# Minibinder substitutions against a Tumebacillus DUF3231 protein

The target is a DUF3231 domain-containing protein from Tumebacillus, possibly a single domain of it.

Target sequence: MSDIMEAVTNVLKSLIDDEPKPPLHVLEVGNCWAYLAYLGDAVTVSQQALNMTTDEDLSGAIHEELKLIEMQKSKLQAFMIDEGIPLPPMTEQVPKCRQDEIPLGVKQTDYEIANALSLKISLSIVACAKAISEAVRVDYGIMFTQFLGQKIVYGTNLRTMMKKRGWLKIPPYYVPPGRPQN

Starting binder, the first baseline: GPSLSEALAEASAIEDPEERRDAVEDAVYDYIEGDEDVYDLFERLDDLLEEGDYEEAAQVLIDAAKDPKFAGIDFILDLLIGMAVYASAYNS

Structure prediction before any mutation:
């Protein structure tokens, strides 16, 4: 039996052993509500971005992010309904528009869109980690751990694409004291 | 055979706690060992971790989570990635 198989098995046994489930505590409820609200707003921002993208790979990355958001939103919403947690207000869908209809002072470039998307993913990773750190109820904790893993996988793909396009902002490389600089 | 989700659902319905835990273990073990690609993935990950090649292990895991061939264990892969990232943040 591998160590990884044992780790997975132990997590799943822990989930089943948590029956009957205790009530969610107030921080767990709050994290569910806040993350679902975030997911709803993220749809709006990404739909606006699709109206403005010109790069085919970036457009594809935004479609994949929307697919991921819908998957997490569906799972989290079902969880919240089953637990009697009130749902946050949802934003309206963004209509499609032609790019030549967007004023130049409003329209974002692919560079700006990609970096905003990267920031959004980073913030969701922090939110998932916070939700996990406050978990007492096992099914809640497993759910946010899965969300974290899904965001990491997506983020890795996004960084790879951004590097290829020269869109990734890299802070200045560290040069130790005493080394000559060209 | 049944999907891992179906096998776990059946196991969770068992009333006796000890029998339920055994059924969960059997479901996971049988699924992973019954798929040659999944078994090989887990053996490779175990070997890399034993050798301390954590960067390559993380890359193998992320690549597997993107591969349609492993779609049947997306739950496990996402969970493992999340656990690894969270544990790394906690230990730094």
């Amino acid at each position: 039996m591998s160590d990884i198989m044992e780790a997975v098995t132990n997590v799943l046994k822990s989930l089943i052993d948590d029956e009957p489930k205790p009530p969610l505590h107030v921080l767990e409820v709050g994290n569910c509500w806040a993350y679902l609200a975030y997911l709803g707003d993220a749809v709006t921002v990404s739909q606006q971005a699709l109206n403005m993208t010109t790069d085919e790979d970036l457009s594809g990355a935004i479609h994949e992010e929307l697919k991921l958001i819908e998957m997490q939103k569906s799972k989290l919403q079902a969880f919240m309904i089953d637990e009697g947690i009130p749902l946050p207000p949802m934003t309206e869908q963004v209509p499609k528009c032609r790019q030549d209809e967007i004023p130049l002072g409003v329209k974002q470039t692919d560079y700006e869109i990609a970096n905003a998307l990267s920031l959004k993913i980073s913030l969701s990773i922090v939110a998932c980690a916070k939700a996990i750190s406050e978990a007492v109820r096992v099914d809640y904790g497993i759910m946010f751990t899965q969300f974290l893993g899904q965001k990491i996988v997506y983020g890795t793909n996004l960084r790879t694409m951004m590097k290829k396009r020269g869109w990734l902002k890299i802070p200045p490389y560290y040069v130790p004291p005493g080394r000559p600089q060209n | 055979g049944p999907s891992l989700s179906e096998a776990l659902a059946e196991a969770s319905a068992i009333e006796d706690p000890e029998e339920r835990r055994d059924a969960v273990e059997d479901a996971v073990y049988d699924y992973i060992e019954g798929d040659e690609d999944v078994y090989d993935l887990f053996e490779r990950l175990d070997d890399l971790l034993e050798e301390g090649d954590y960067e390559e292990a993380a890359q193998v895991l992320i690549d597997a989570a993107k591969d349609p061939k492993f779609a049947g264990i997306d739950f496990i892969l996402d969970l493992l990635i999340g656990m690894a990232v969270y544990a790394s943040a906690y230990n730094s």

All structures and changes in binding here come from computation, not measurement.

1. The binder changes K to E at position 66, D to E at 78 and I to V at 81. Computed binding goes down, and the baseline stays. K66 hydrogen-bonds to target N157, whereas E66 has no lasting contact. In a shifted pose, E78 trades a hydrogen bond to target Q150 for a salt bridge to target K75. The shorter V81 loses target I152 and only grazes G149.

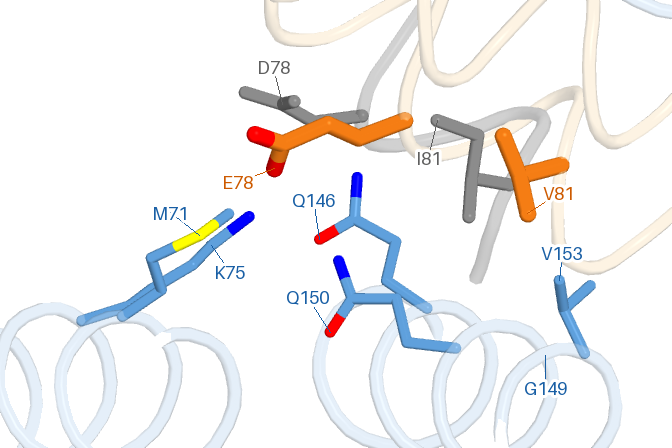
D to E at 78 and I to V at 81 near target K75, Q146, G149 and Q150, with old side chains gray (overlaid on the new pose), new ones orange and target residues blue. Only one of the repeated predictions is pictured each time, with dashes for its possible hydrogen bonds; the text counts only contacts that most of the models share.

2. This step substitutes I to L at position 32, K to A at 66 and I to E at 76. The modelled interface deteriorates sharply, with no reliable pose, and the baseline stands. Alanine cannot make the hydrogen bond to target N157. E76 puts a charge where isoleucine meets the hydrophobic target V8, a likely cost.

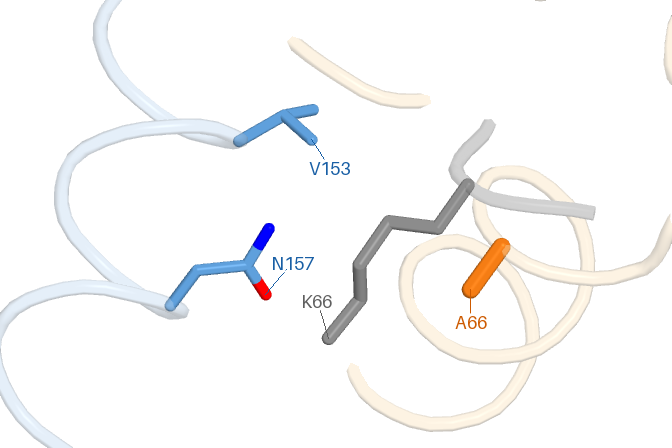
K to A at 66 beside target V153 and N157, overlaid on the baseline pose.

3. E to M at position 33, F to Y at 75 and L to D at 79 come together. Predicted affinity falls steeply, so none is kept. The binder can no longer be placed with confidence. In the baseline, F75 rests on target L12 and Q146, and L79 on target T145. Burying aspartate there would probably be expensive, and tyrosine's hydroxyl may add to the cost.

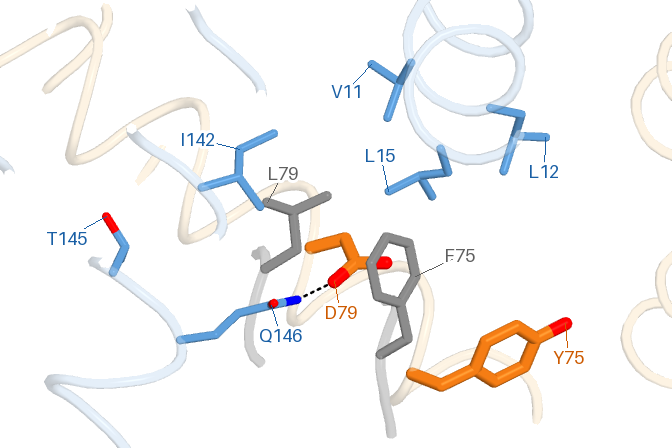
L to D at 79 and F to Y at 75 near target L12, T145 and Q146.

4. The substitutions are L to F at position 45, K to E at 66 and F to Y at 75. The variant is far inferior by the score and is dropped. Without a dependable pose, the cause is uncertain. Phenylalanine may be too bulky for L45's place against target I4, and E66 again removes the lysine that reaches target N157.

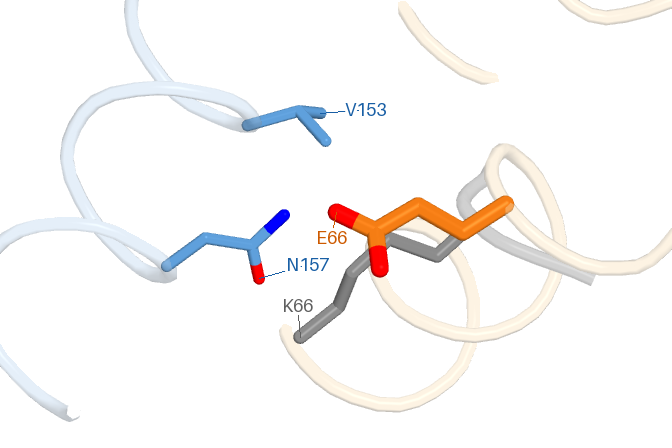
K to E at 66 beside target V153 and N157, overlaid on the baseline pose.

5. The binder takes R to E at position 21, I to V at 32 and L to F at 79. Computed binding goes up, making this the baseline. Where L79 touches only target T145, the broader F79 also covers V11, I142 and Q146, a plausible source of the gain. E21 relieves a like-charge pairing with target K13 but turns a salt bridge with target D17 into another such pairing; binder R20 now bridges to D17. V32 still meets target M5.

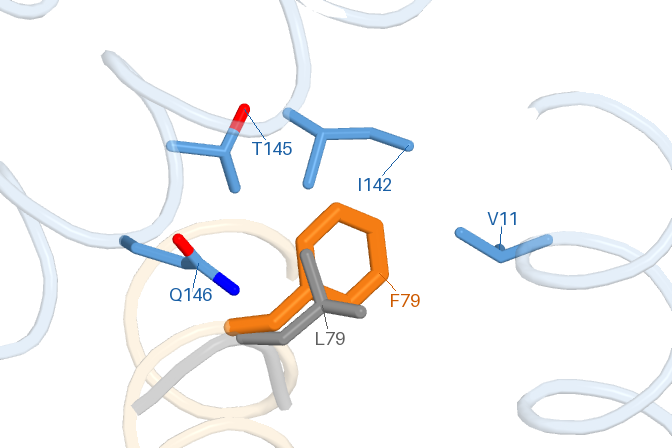
L to F at 79 among target V11, I142, T145 and Q146.

6. Next come E to K at position 21, L to I at 80 and G to S at 82. Predicted affinity drops heavily, leaving the baseline in place. No trustworthy pose emerges. K21 returns a positive charge to the vicinity of target K13, and I80 reshapes a contact with target V8. G82 lies close to target T145, L148 and G149, where even serine may lack room.

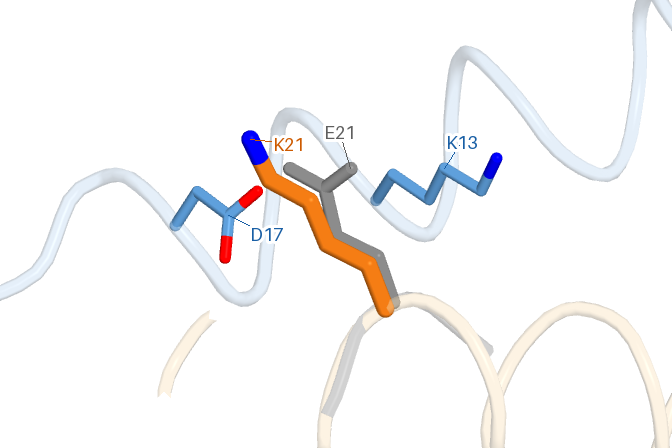
E to K at 21 near target K13 and D17, overlaid on the baseline pose.

7. This step combines K to V at position 66, F to L at 79 and V to L at 85. The modelled interface deteriorates badly, and the baseline holds. The pose is uncertain, but the substitutions remove both the lysine that bonds to target N157 and the ring spanning target V11, I142, T145 and Q146. L85 also adds bulk where valine meets target I152.

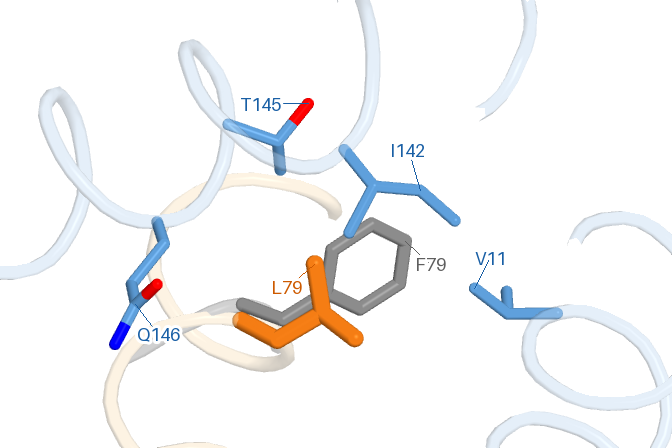
F to L at 79 among target V11, I142, T145 and Q146.

8. The binder changes S to K at position 12, D to Y at 78 and Y to E at 90. The result is superior by the score and becomes the baseline. K12 forms a salt bridge with target E19, replacing serine's contact with target I16. Y78 gives up the hydrogen bond to target Q150 but lies across both Q150 and V153. Either could explain the gain; position 90 has no persistent contact before or after.

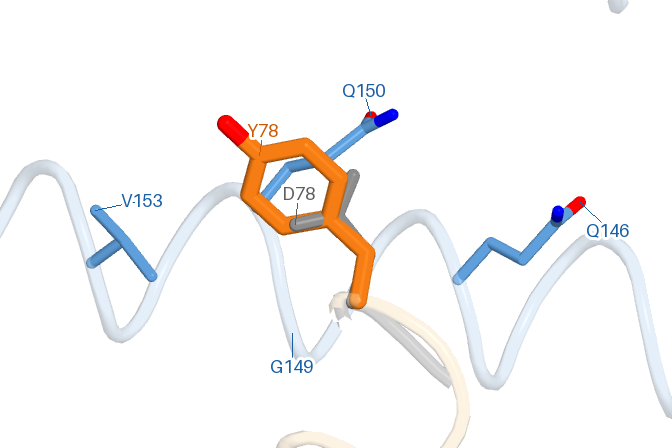
D to Y at 78 near target Q146, G149, Q150 and V153.

9. The substitutions are E to M at position 33, D to N at 35 and F to Y at 79. Predicted affinity rises, and all three carry forward. The contacts do not show why. Y79 keeps target V11, I142 and T145 but loses Q146. Position 33 still only brushes target M5, and loop position 35 has no stable contact.

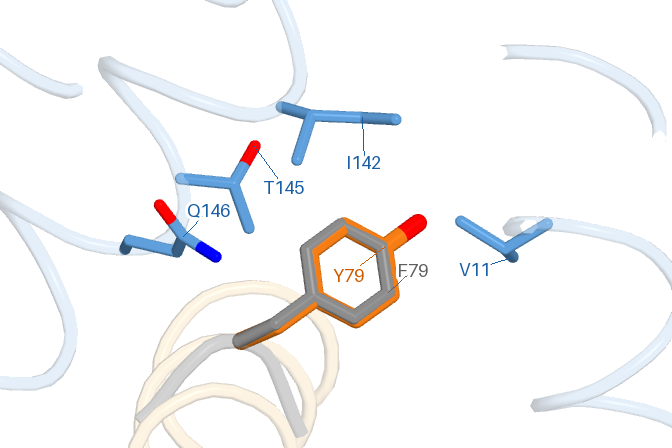
F to Y at 79 among target V11, I142, T145 and Q146.

10. V to Y at position 28, D to Y at 46 and Y to V at 86 are made together. Computed binding goes down sharply, with no credible pose, so the baseline remains. D46 hydrogen-bonds to target S2 and the backbone of D3 and I4, capping the start of a helix in a way tyrosine is unlikely to match. V86 removes a ring lying on target A129, I132 and S133, and Y28 may crowd target M5.

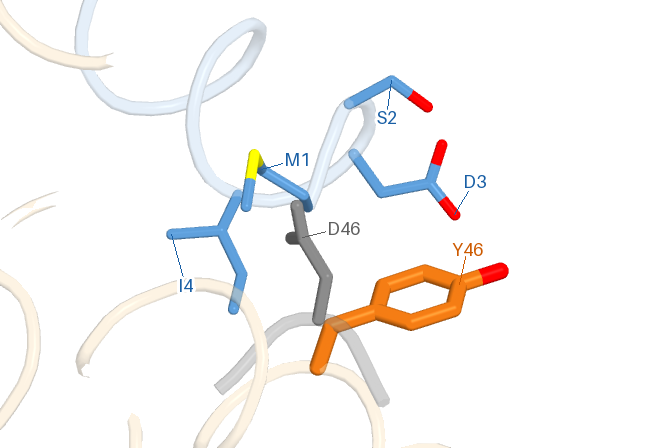
D to Y at 46 beside target M1, S2, D3 and I4.

11. The binder takes V to L at position 24, F to W at 42 and V to I at 85. It is much inferior by the score and is set aside. L24 meets target I16 instead of L12 and K13. W42 keeps target I4 and M5, and I85 keeps target I152. These contacts explain little of so large a loss, though the bigger side chains may fit poorly.

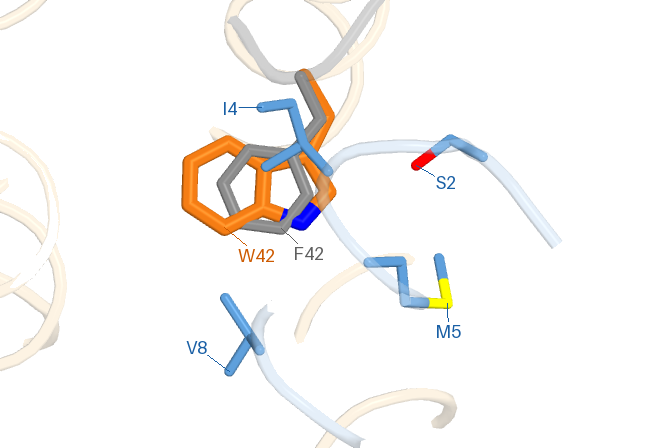
F to W at 42 near target I4, M5 and V8.

12. This step changes L to A at position 45, I to V at 76 and I to V at 81. Predicted affinity falls a long way, and the baseline is retained. A45 hardly reaches target I4 and V81 loses target I152, although V76 still meets target V8. Trimming three hydrophobic side chains probably loosens the packing against both target helices.

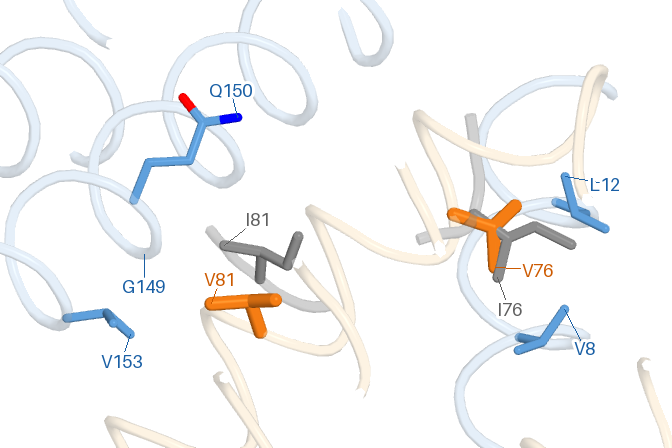
I to V at 81 and 76 near target V8, L12 and G149, with the old binder overlaid on the new pose.

13. The substitutions are F to L at position 42, Y to T at 78 and M to T at 83. The modelled interface deteriorates, so the baseline stays. L42 only skims target I4 and M5, and T83 retains little of methionine's contact with target T145. T78 touches target G149 and Q150 but loses V153. Reduced coverage is the likely cost.

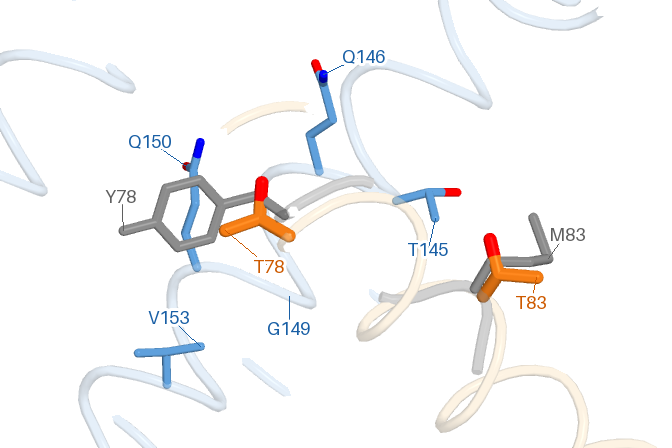
Y to T at 78 and M to T at 83 near target T145, G149, Q150 and V153.

14. The binder changes V to A at position 24, E to R at 25 and F to Y at 75. Computed binding goes down steeply, and the variant is discarded. A24 loses target L12 and K13, while R25 gives up glutamate's salt bridge to K13. Both plausibly weaken the hold on that helix. Position 75 only grazes target Q146 with either ring.

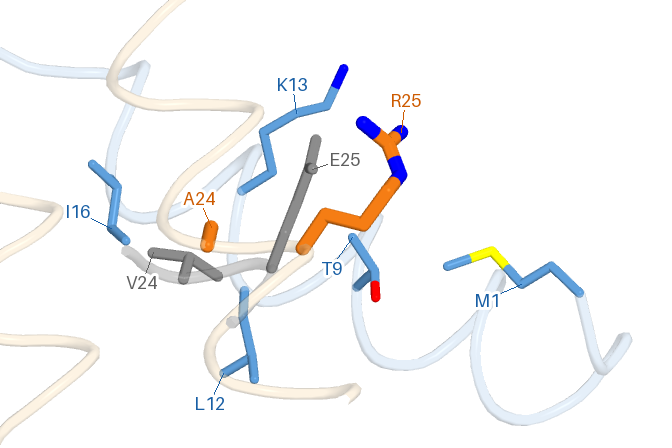
E to R at 25 and V to A at 24 near target T9, L12, K13 and I16.

15. The substitutions are A to M at position 57, A to K at 65 and A to M at 89. The modelled interface improves, giving a new baseline. K65 lies against target V153, which alanine scarcely reaches. M89 gains target A129, and M57 lightly touches target I4. The longer side chains probably extend the interface at its edges.

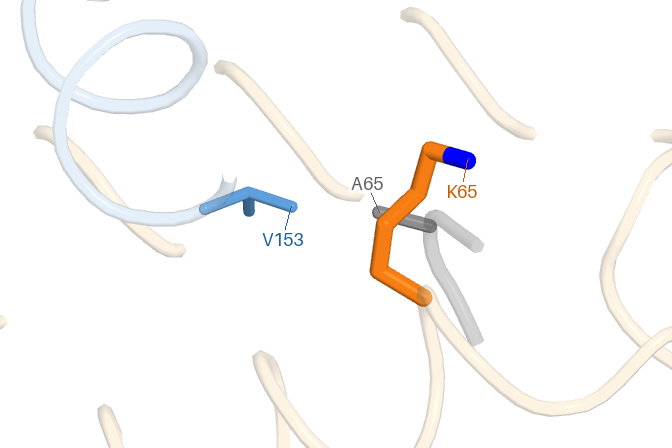
A to K at 65 beside target V153.

The best design overall carries the substitutions of steps 5, 8, 9 and 15. It is far superior to the start by the score, and its interface is predicted with confidence.

Final binder: GPSLSEALAEAKAIEDPEEREDAVEDAVYDYVMGNEDVYDLFERLDDLLEEGDYEEMAQVLIDAKKDPKFAGIDFILYYLIGMAVYASMENS

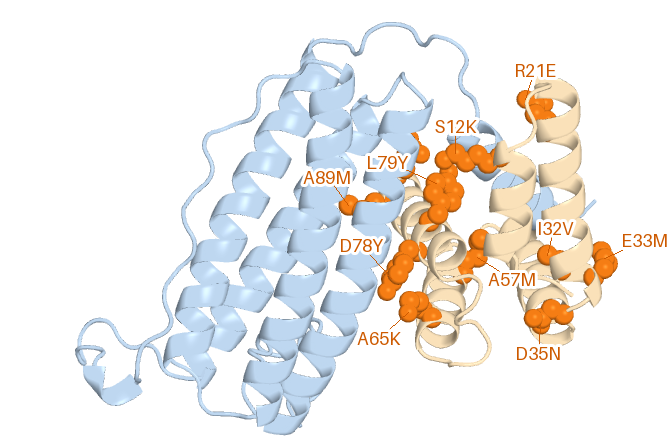
The final complex, with the target pale blue, the binder pale orange and side chains that differ from the start as orange spheres.

Because substitutions come in threes, preferences at single positions are inferences. Against target I4, M5, V8 and L12, the predictions favor closely fitted hydrophobic side chains: binder V24, F42, L45 and I76. Against target I152, they favor binder I81 and V85. Aromatic rings suit binder position 79 over target V11, I142 and T145, position 78 over Q150 and V153, and position 86 over A129, I132 and S133. Longer side chains at binder 65 and 89 appear useful.

The favored polar contacts are binder E25 with target K13, binder D46 with the backbone of target D3 and I4, and binder K66 with target N157. The predictions argue against shrinking the core side chains, enlarging binder 24, 42, 45 or 85, and placing acids at 76 or 79. Every variant that replaces binder K66 or puts tyrosine at 75 also scores lower, though neither change is tested alone.